The starting design is a nanobody set against a largely helical patch of a Sphingomonadales flagellin. What is described here as an effect on binding is predicted by computation, as are the structures; nothing is measured.

Target: MLAFTDPREAYRRSEIEARIQGIGDPGELVRICIEQVVGGLGLALITNKRPDPAARSKALSRALSALIALEMGVDQSAPLAPALMQLYGAAKRSILDSVISFDSEMLGRVRADFVEIGRTLKNA

Starting nanobody: QVQLQESGGGLVQPGGSLRLSCAASGTTSGLLAMGWYRQAPGKERELVASILLKTITNYAESVEGRFTISRDNVKNTLYLQMNSLKPEDTAMYYCRDEITDSWGQGTQVTVSS

This is the structural model for those sequences.
């Protein structure tokens, strides 16, 4: 009995899961999640000029899911833990507030913070 | 590699103020995540204040309301403004780059009459 899953969706899901599992290092998962936040917020911000409610919702959901994963991955015993929890929590709040009332300036600032983090992690 | 140099310590009377500086060189981190630590004689080194990006700050309960951490990305310098100093604030103060786990050599703060 053949599955009725879209072959393109199954391939994309499998590739994402292999990338996450194949990393095996929490540091790489962090970098991937940071990129998902940046990418998701970037896509959401594009809808400010070319309205697309479905694309906006999907982009914000992607960024939110990545933030939840980042929060769950914080080592609570690390010196940075309180600051990271504040950052991730504030970013989640900003995204949730934008679901109700889209605020491109606020999301732009959130995205810029995560671009800076991603740049620093690549250089470290 | 990151190099950190603290300055601004000294002898001050109780109730006084000091501003510590931490000049960073050789870093590409841009002072993303920085901390001030202190170690009093015979005690363990403890976190005093931390800053992530420009605005996310955390303070030890013993210094909250009296100390303010900040950074200047143009000067590549981290600051700790210390007000209402008390004898128990006497310690060697160190800055740390939390990303690279780099430490400065420290600056002494002594609060006594």
């Amino acid at each position: 009995m053949l599955a009725f899953t879209d072959p393109r969706e199954a391939y994309r899901r499998s590739e994402i899961e292999a990338r996450i599992q194949g990393i095996g290092d929490p540091g790489e998962l962090v970098r991937i999640c940071i990129e998902q936040v940046v990418g998701g917020l970037g896509l959401a911000l594009i809808t400010n000029k070319r309205p697309d409610p479905a694309a906006r919702s999907k982009a914000l959901s992607r960024a939110l899911s990545a933030l939840i994963a980042l929060e769950m991955g914080v080592d609570q015993s690390a010196p940075l833990a309180p600051a990271l929890m504040q950052l991730y929590g504030a970013a989640k709040r900003s995204i949730l507030d934008s679901v109700i009332s889209f605020d491109s300036e606020m999301l732009g600032r959130v995205r810029a913070d995560f671009v800076e983090i991603g740049r620093t992690l690549k250089n470290a | 590699q990151v190099q950190l140099q603290e300055s601004g310590g000294g002898l001050v009377q109780p109730g006084g103020s000091l501003r510590l500086s931490c000049a960073a060189s050789g870093t590409t981190s841009g002072l993303l995540a920085m901390g001030w630590y202190r170690q009093a004689p015979g005690k363990e080194r403890e976190l005093v204040a931390s800053i992530l990006l420009k605005t996310i700050t955390n303070y030890a309960e013993s210094v909250e309301g009296r100390f303010t951490i900040s950074r200047d990305n143009v000067k590549n310098t981290l600051y700790l403004q210390m007000n209402s100093l008390k004898p128990e604030d006497t310690a060697m103060y160190y800055c740390r780059d939390e990303i690279t786990d780099s430490w400065g050599q420290g600056t002494q703060v002594t609060v006594s009459s």

Numbering runs sequentially along each chain, not by an antibody scheme. The binder's CDR2 lies on target Ala83, Leu84, Gln86 and Leu87, reaching Asp113 and Glu116. CDR1 and CDR3 meet target Leu80 and Thr120, and framework Arg71 forms a salt bridge with target Glu116. The best design so far, called the baseline, is the parent and comparison for each variant.

## Position 33

Problem: CDR1 Ala33 rests on target Leu80. What does A33G do?

Solution: Computed binding goes up, and this becomes the baseline. Gly33 only grazes Leu80, while binder Glu98 gains contact with target Pro79. Losing the methyl may let the loops settle closer.

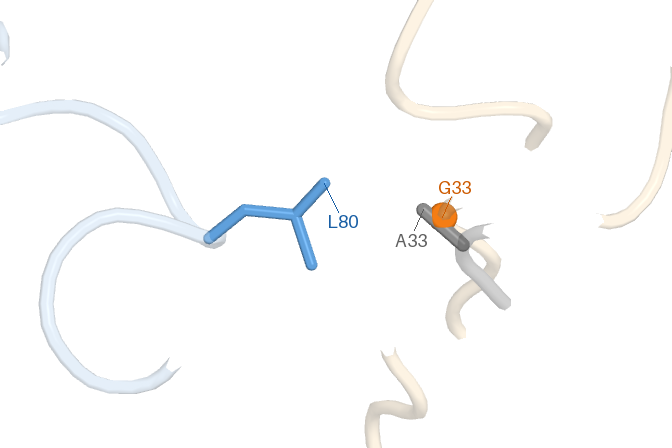
A33G beside target Leu80, with the old side chain gray, the new one orange and target residues blue. Throughout, dashed lines are the polar contacts of just the one model drawn; the text goes by what most predictions agree on, which may be fewer bonds.

## Positions 29 and 32

Problem: In CDR1, Ser29 brushes target Asn123, and Leu32 lies against target Glu116, Ile117 and Thr120. How does S29R/L32F fare?

Solution: It is predicted to bind far worse and is dropped. No reliable pose emerges; either larger side chain might crowd the helix.

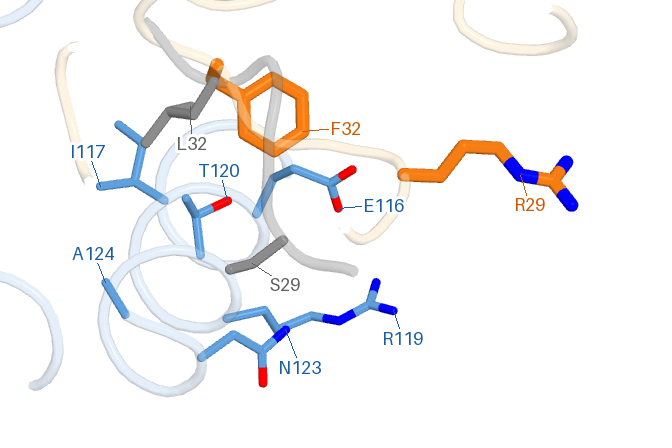
S29R/L32F near target Glu116, Ile117, Thr120 and Asn123.

## Positions 29 and 57

Problem: Ser29 skims target Asn123, and CDR2 Thr57 has no steady partner. What follows from S29T/T57A?

Solution: The modelled interface improves, and both edits are kept. Thr29 packs against target Thr120, plausibly through its added methyl, and Ala57 grazes target Gln86. Either edit could be responsible.

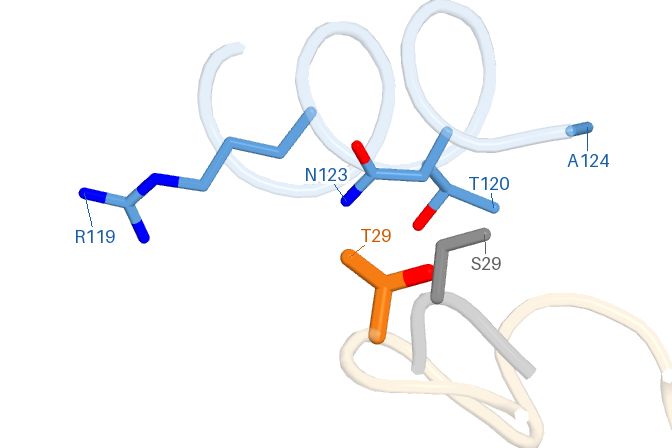
S29T near target Thr120 and Asn123.

## Positions 53 and 98

Problem: CDR2 Leu53 contacts target Leu87, Asp113 and Glu116; CDR3 Glu98 contacts target Pro79 and Leu80. What about L53N/E98W?

Solution: This is expected to be a much weaker binder, so the baseline stands. Its placement is uncertain. Asparagine may sacrifice nonpolar packing, or tryptophan may not fit.

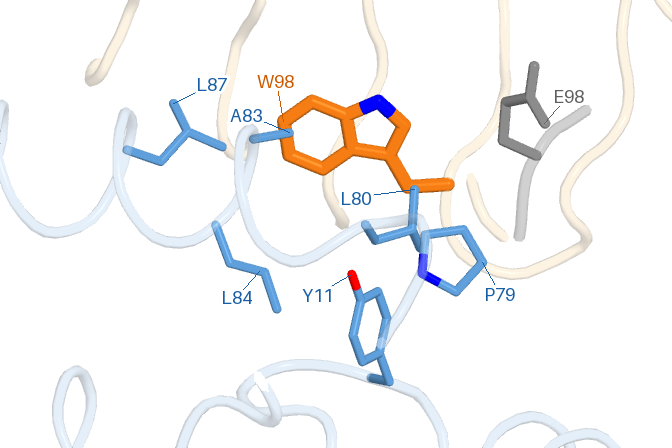
E98W near target Pro79 and Leu80.

## Positions 29 and 52

Problem: Thr29 leans on target Thr120, and CDR2 Leu52 sits among target Ala83, Leu84 and Leu87. What does T29S/L52I change?

Solution: Computed binding goes down sharply, with no dependable pose, and neither edit stays. Earlier designs tolerate Ser29, so suspicion falls on isoleucine, which branches closer to the backbone than leucine.

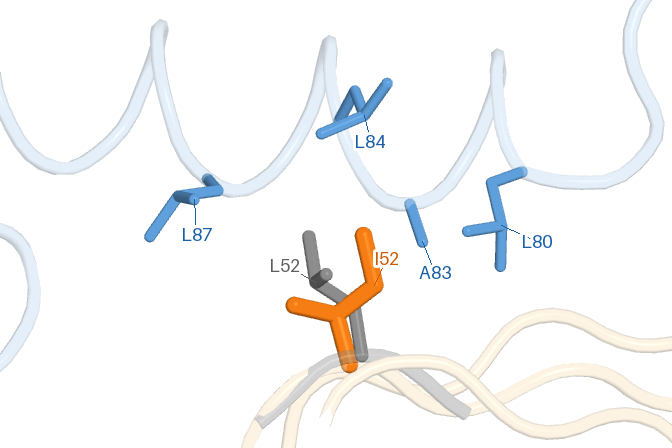
L52I near target Ala83, Leu84 and Leu87.

## Position 34

Problem: CDR1 Met34 makes only glancing contact with target Leu80. How does M34I compare?

Solution: It is inferior by the score and is discarded. Ile34 has no steady target contact, and binder Arg71 loses its salt bridge to target Glu116. The effect may be indirect, through loop support.

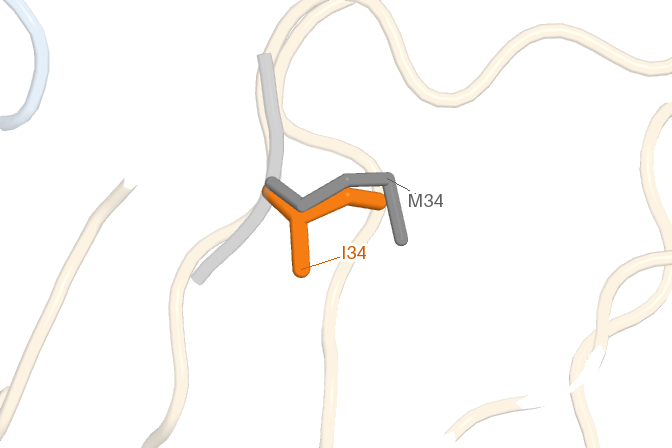
M34I, with the old binder laid onto the new pose and no target residue close enough to draw.

## Positions 99 and 101

Problem: In CDR3, Ile99 brushes target Leu80 and Thr120, while Asp101 lacks a steady contact. What comes of I99F/D101L?

Solution: Computed binding is about unchanged, and the baseline stays. Phe99 packs against target Thr120 and Leu121, Leu101 finds no partner, and binder Thr29 loses its hold on Thr120. Gain and loss may cancel.

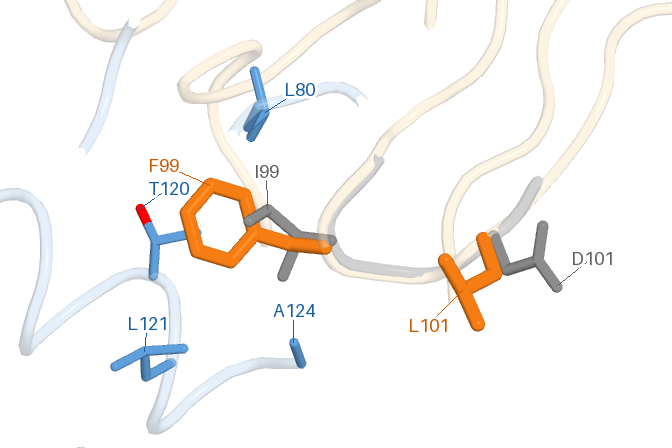
I99F/D101L near target Leu80, Thr120 and Leu121.

## Position 58

Problem: CDR2 Asn58 lies against target Pro82. What happens with N58Y?

Solution: The modelled interface deteriorates greatly, so Asn58 remains. Tyr58 still meets Pro82, leaving the drop unexplained by that contact; this spot may prefer a small polar group to a ring.

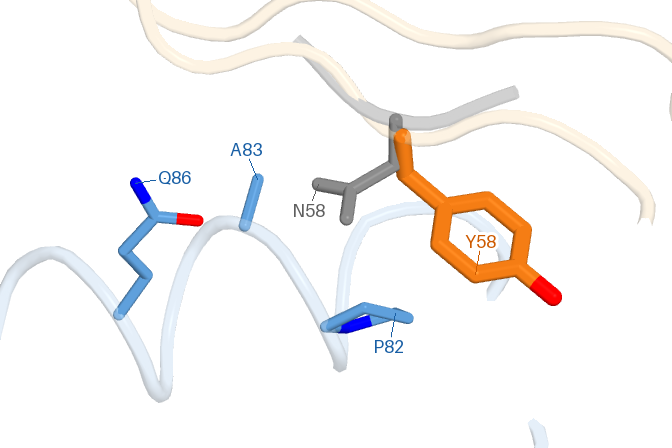
N58Y near target Pro82, Ala83 and Gln86.

## Positions 32 and 99

Problem: Leu32 covers target Glu116, Ile117 and Thr120, and Ile99 skims target Leu80 and Thr120. How does L32N/I99F fare?

Solution: It is predicted to bind better and becomes the baseline. Asn32 touches and hydrogen-bonds to Thr120, while Phe99 spans target Leu80, Thr120 and Leu121. Binder Leu53 and Arg71 both lose target Glu116, so the salt bridge looks dispensable. The amide and ring probably suit threonine's mixed polar and nonpolar character, though their shares are unknown.

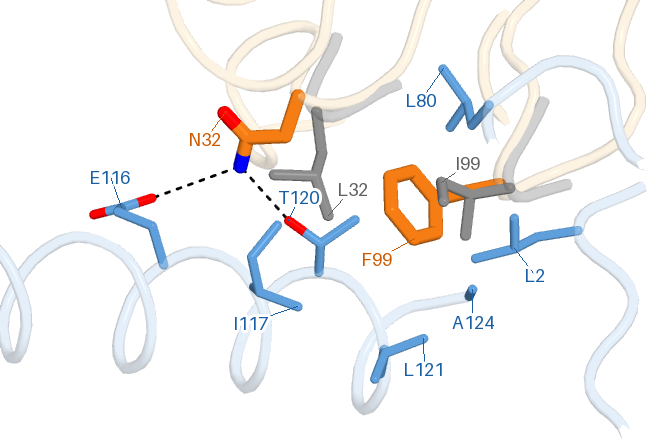
L32N/I99F near target Leu80, Glu116, Thr120 and Leu121.

## Positions 50 and 56

Problem: In CDR2, Ser50 grazes target Pro79 and Leu80, and Ile56 rests on target Ala83, Gln86 and Leu87. What does S50K/I56K do?

Solution: Computed binding goes down steeply, and the pair is dropped. No trustworthy pose is found, perhaps because this mostly nonpolar patch offers lysine no opposite charge.

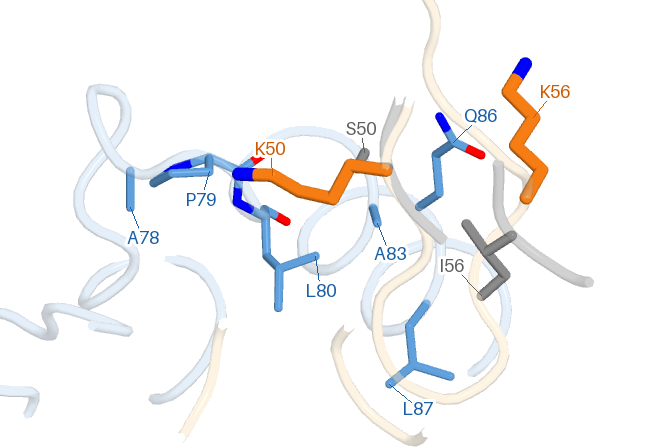
S50K/I56K, laid onto the earlier design's pose, near target Pro79, Leu80, Ala83 and Leu87.

## Positions 29 and 33

Problem: Thr29 now contacts target Asn123, and Gly33 just reaches target Leu80. What about T29P/G33N?

Solution: The variant is far inferior by the score and is set aside. Its docking is uncertain. Proline could distort CDR1, or asparagine could crowd Leu80.

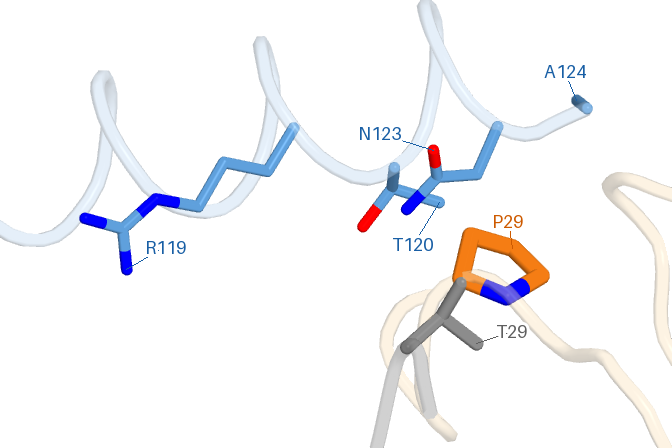
T29P, laid onto the earlier design's pose, near target Thr120 and Asn123.

## Position 101

Problem: Asp101 in CDR3 has no steady target contact. What follows from D101N?

Solution: The result is expected to be a stronger binder and becomes the baseline. Asn101 has no steady partner either, so contacts do not explain the gain. Removing a negative charge may help.

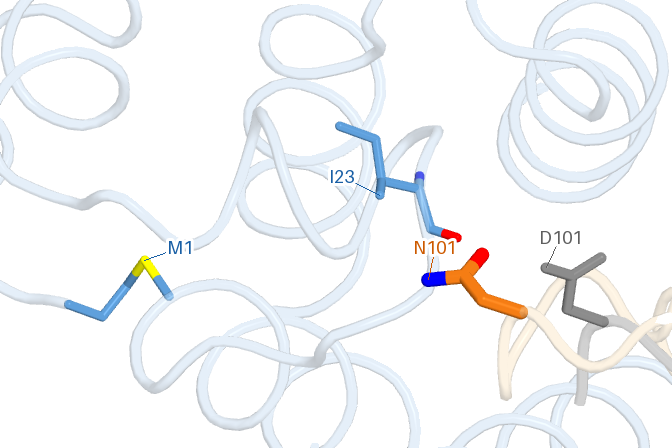
D101N near target Met1 and Ile23.

## Position 98

Problem: Glu98 lies against target Pro79 and Leu80. How does E98I compare?

Solution: It is predicted to bind worse, so Glu98 stays. Ile98 meets the same residues, leaving the cause unclear. Glutamate's flexible stem may already supply the packing needed.

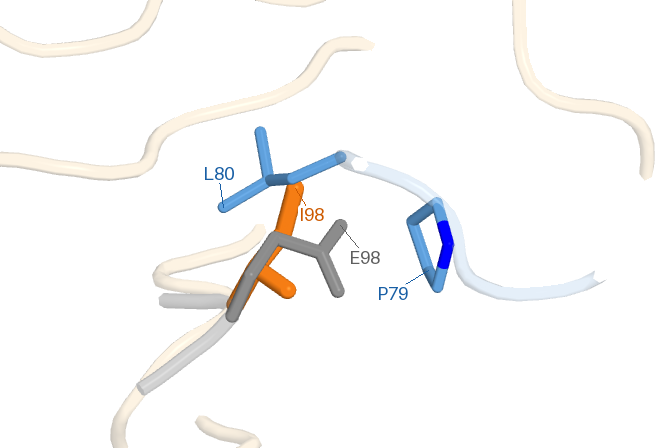
E98I beside target Pro79 and Leu80.

## Positions 33 and 101

Problem: Gly33 brushes target Leu80, and Asn101 has no steady partner. What does G33M/N101K change?

Solution: The modelled interface deteriorates, and the baseline holds. Yet Met33 reaches target Ile23, Leu80, Ile117 and Thr120, Lys101 grazes target Gln21, and binder Phe99 gains target Gly24 and Ala124. Methionine's bulk or lysine's charge may cost more than these contacts return.

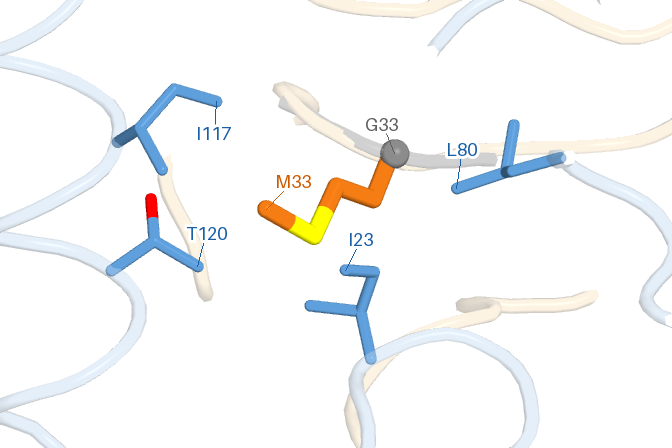
G33M among target Ile23, Leu80, Ile117 and Thr120.

## Positions 52 and 101

Problem: Leu52 nestles against target Ala83, Leu84 and Leu87, while Asn101 stays unpartnered. What comes of L52Y/N101Y?

Solution: A much weaker binder is expected, and neither edit is kept. No credible pose forms. Tyr52 may overfill a leucine-sized space, though Tyr101 could contribute.

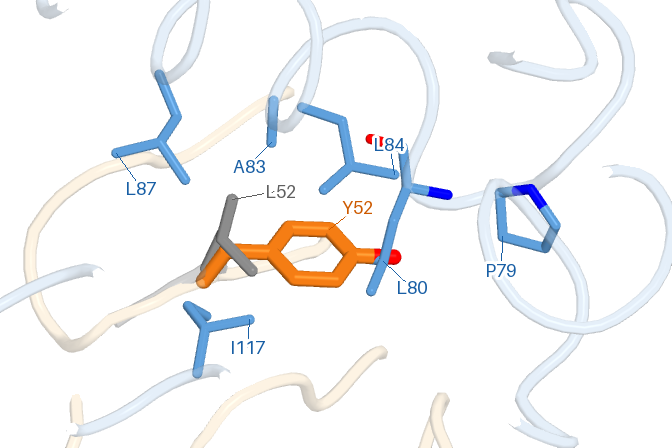
L52Y, laid onto the earlier design's pose, near target Ala83, Leu84 and Leu87.

## Positions 32 and 53

Problem: Asn32 hydrogen-bonds to target Glu116 and Thr120, and Leu53 contacts target Leu87, Asp113 and Ile117. How does N32W/L53I fare?

Solution: Computed binding goes down heavily, leaving the baseline in place. The pose is unreliable. Tryptophan probably cannot replace the amide's bonds, and isoleucine may fit poorly.

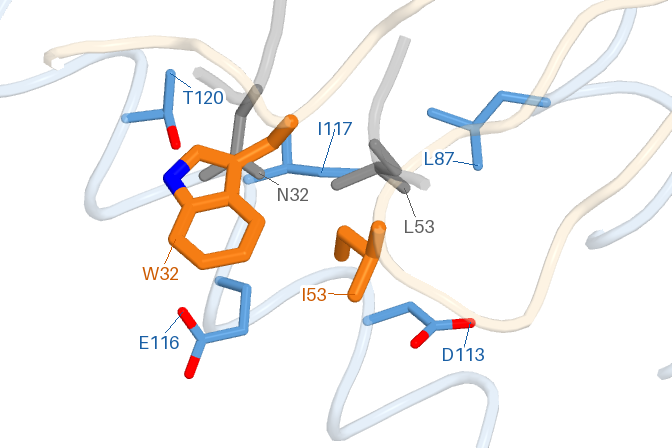
N32W/L53I near target Leu87, Asp113, Glu116 and Thr120.

## Positions 32 and 99 again

Problem: Asn32 bonds to target Glu116 and Thr120, and Phe99 covers target Leu80, Thr120 and Leu121. What happens with N32L/F99I?

Solution: This reversal is predicted to bind far worse and is dropped. Leu32 packs against target Glu116, Ile117 and Thr120 without the hydrogen bonds, Ile99 merely brushes target Leu80 and Ala124, and binder Leu53 loses Ile117. That supports the Asn32 and Phe99 pair without separating their roles.

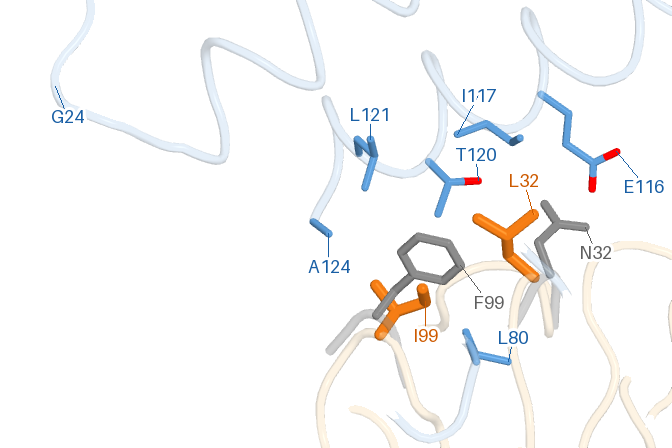
N32L/F99I near target Leu80, Glu116, Thr120 and Leu121.

## What the target wants

The best design carries S29T/L32N/A33G/T57A/I99F/D101N. It is predicted to bind far better than the start, with a confidently modelled interface.

Final nanobody: QVQLQESGGGLVQPGGSLRLSCAASGTTTGLNGMGWYRQAPGKERELVASILLKTIANYAESVEGRFTISRDNVKNTLYLQMNSLKPEDTAMYYCRDEFTNSWGQGTQVTVSS

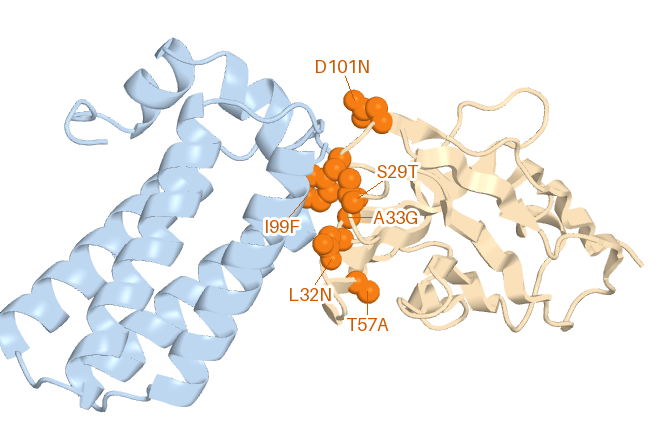
The final complex, with the target pale blue, the binder pale orange and side chains that differ from the start as orange spheres.

The predictions favor aliphatic side chains on the target's Ala83, Leu84 and Leu87 patch, supplied by binder Leu52, Leu53 and Ile56. Nearby, binder Asn58 touches target Pro82 and hydrogen-bonds to target Gln86, while binder Leu47 and Glu98 cover target Pro79.

Around target Thr120 they favor mixed chemistry: a small Thr29, an Asn32 amide bonding to Thr120 and target Glu116, and a Phe99 ring reaching target Leu80 and Leu121. Single edits also support glycine at binder position 33 and asparagine over aspartate at 101.

They disfavor Tyr58, Ile98 and Ile34 in the binder. Less certainly, because the edits come in pairs, they argue against aromatic rings at 32, larger residues at 33, lysines at 50 and 56, and replacing Leu52 or Leu53. Extra contacts alone do not ensure better predicted binding.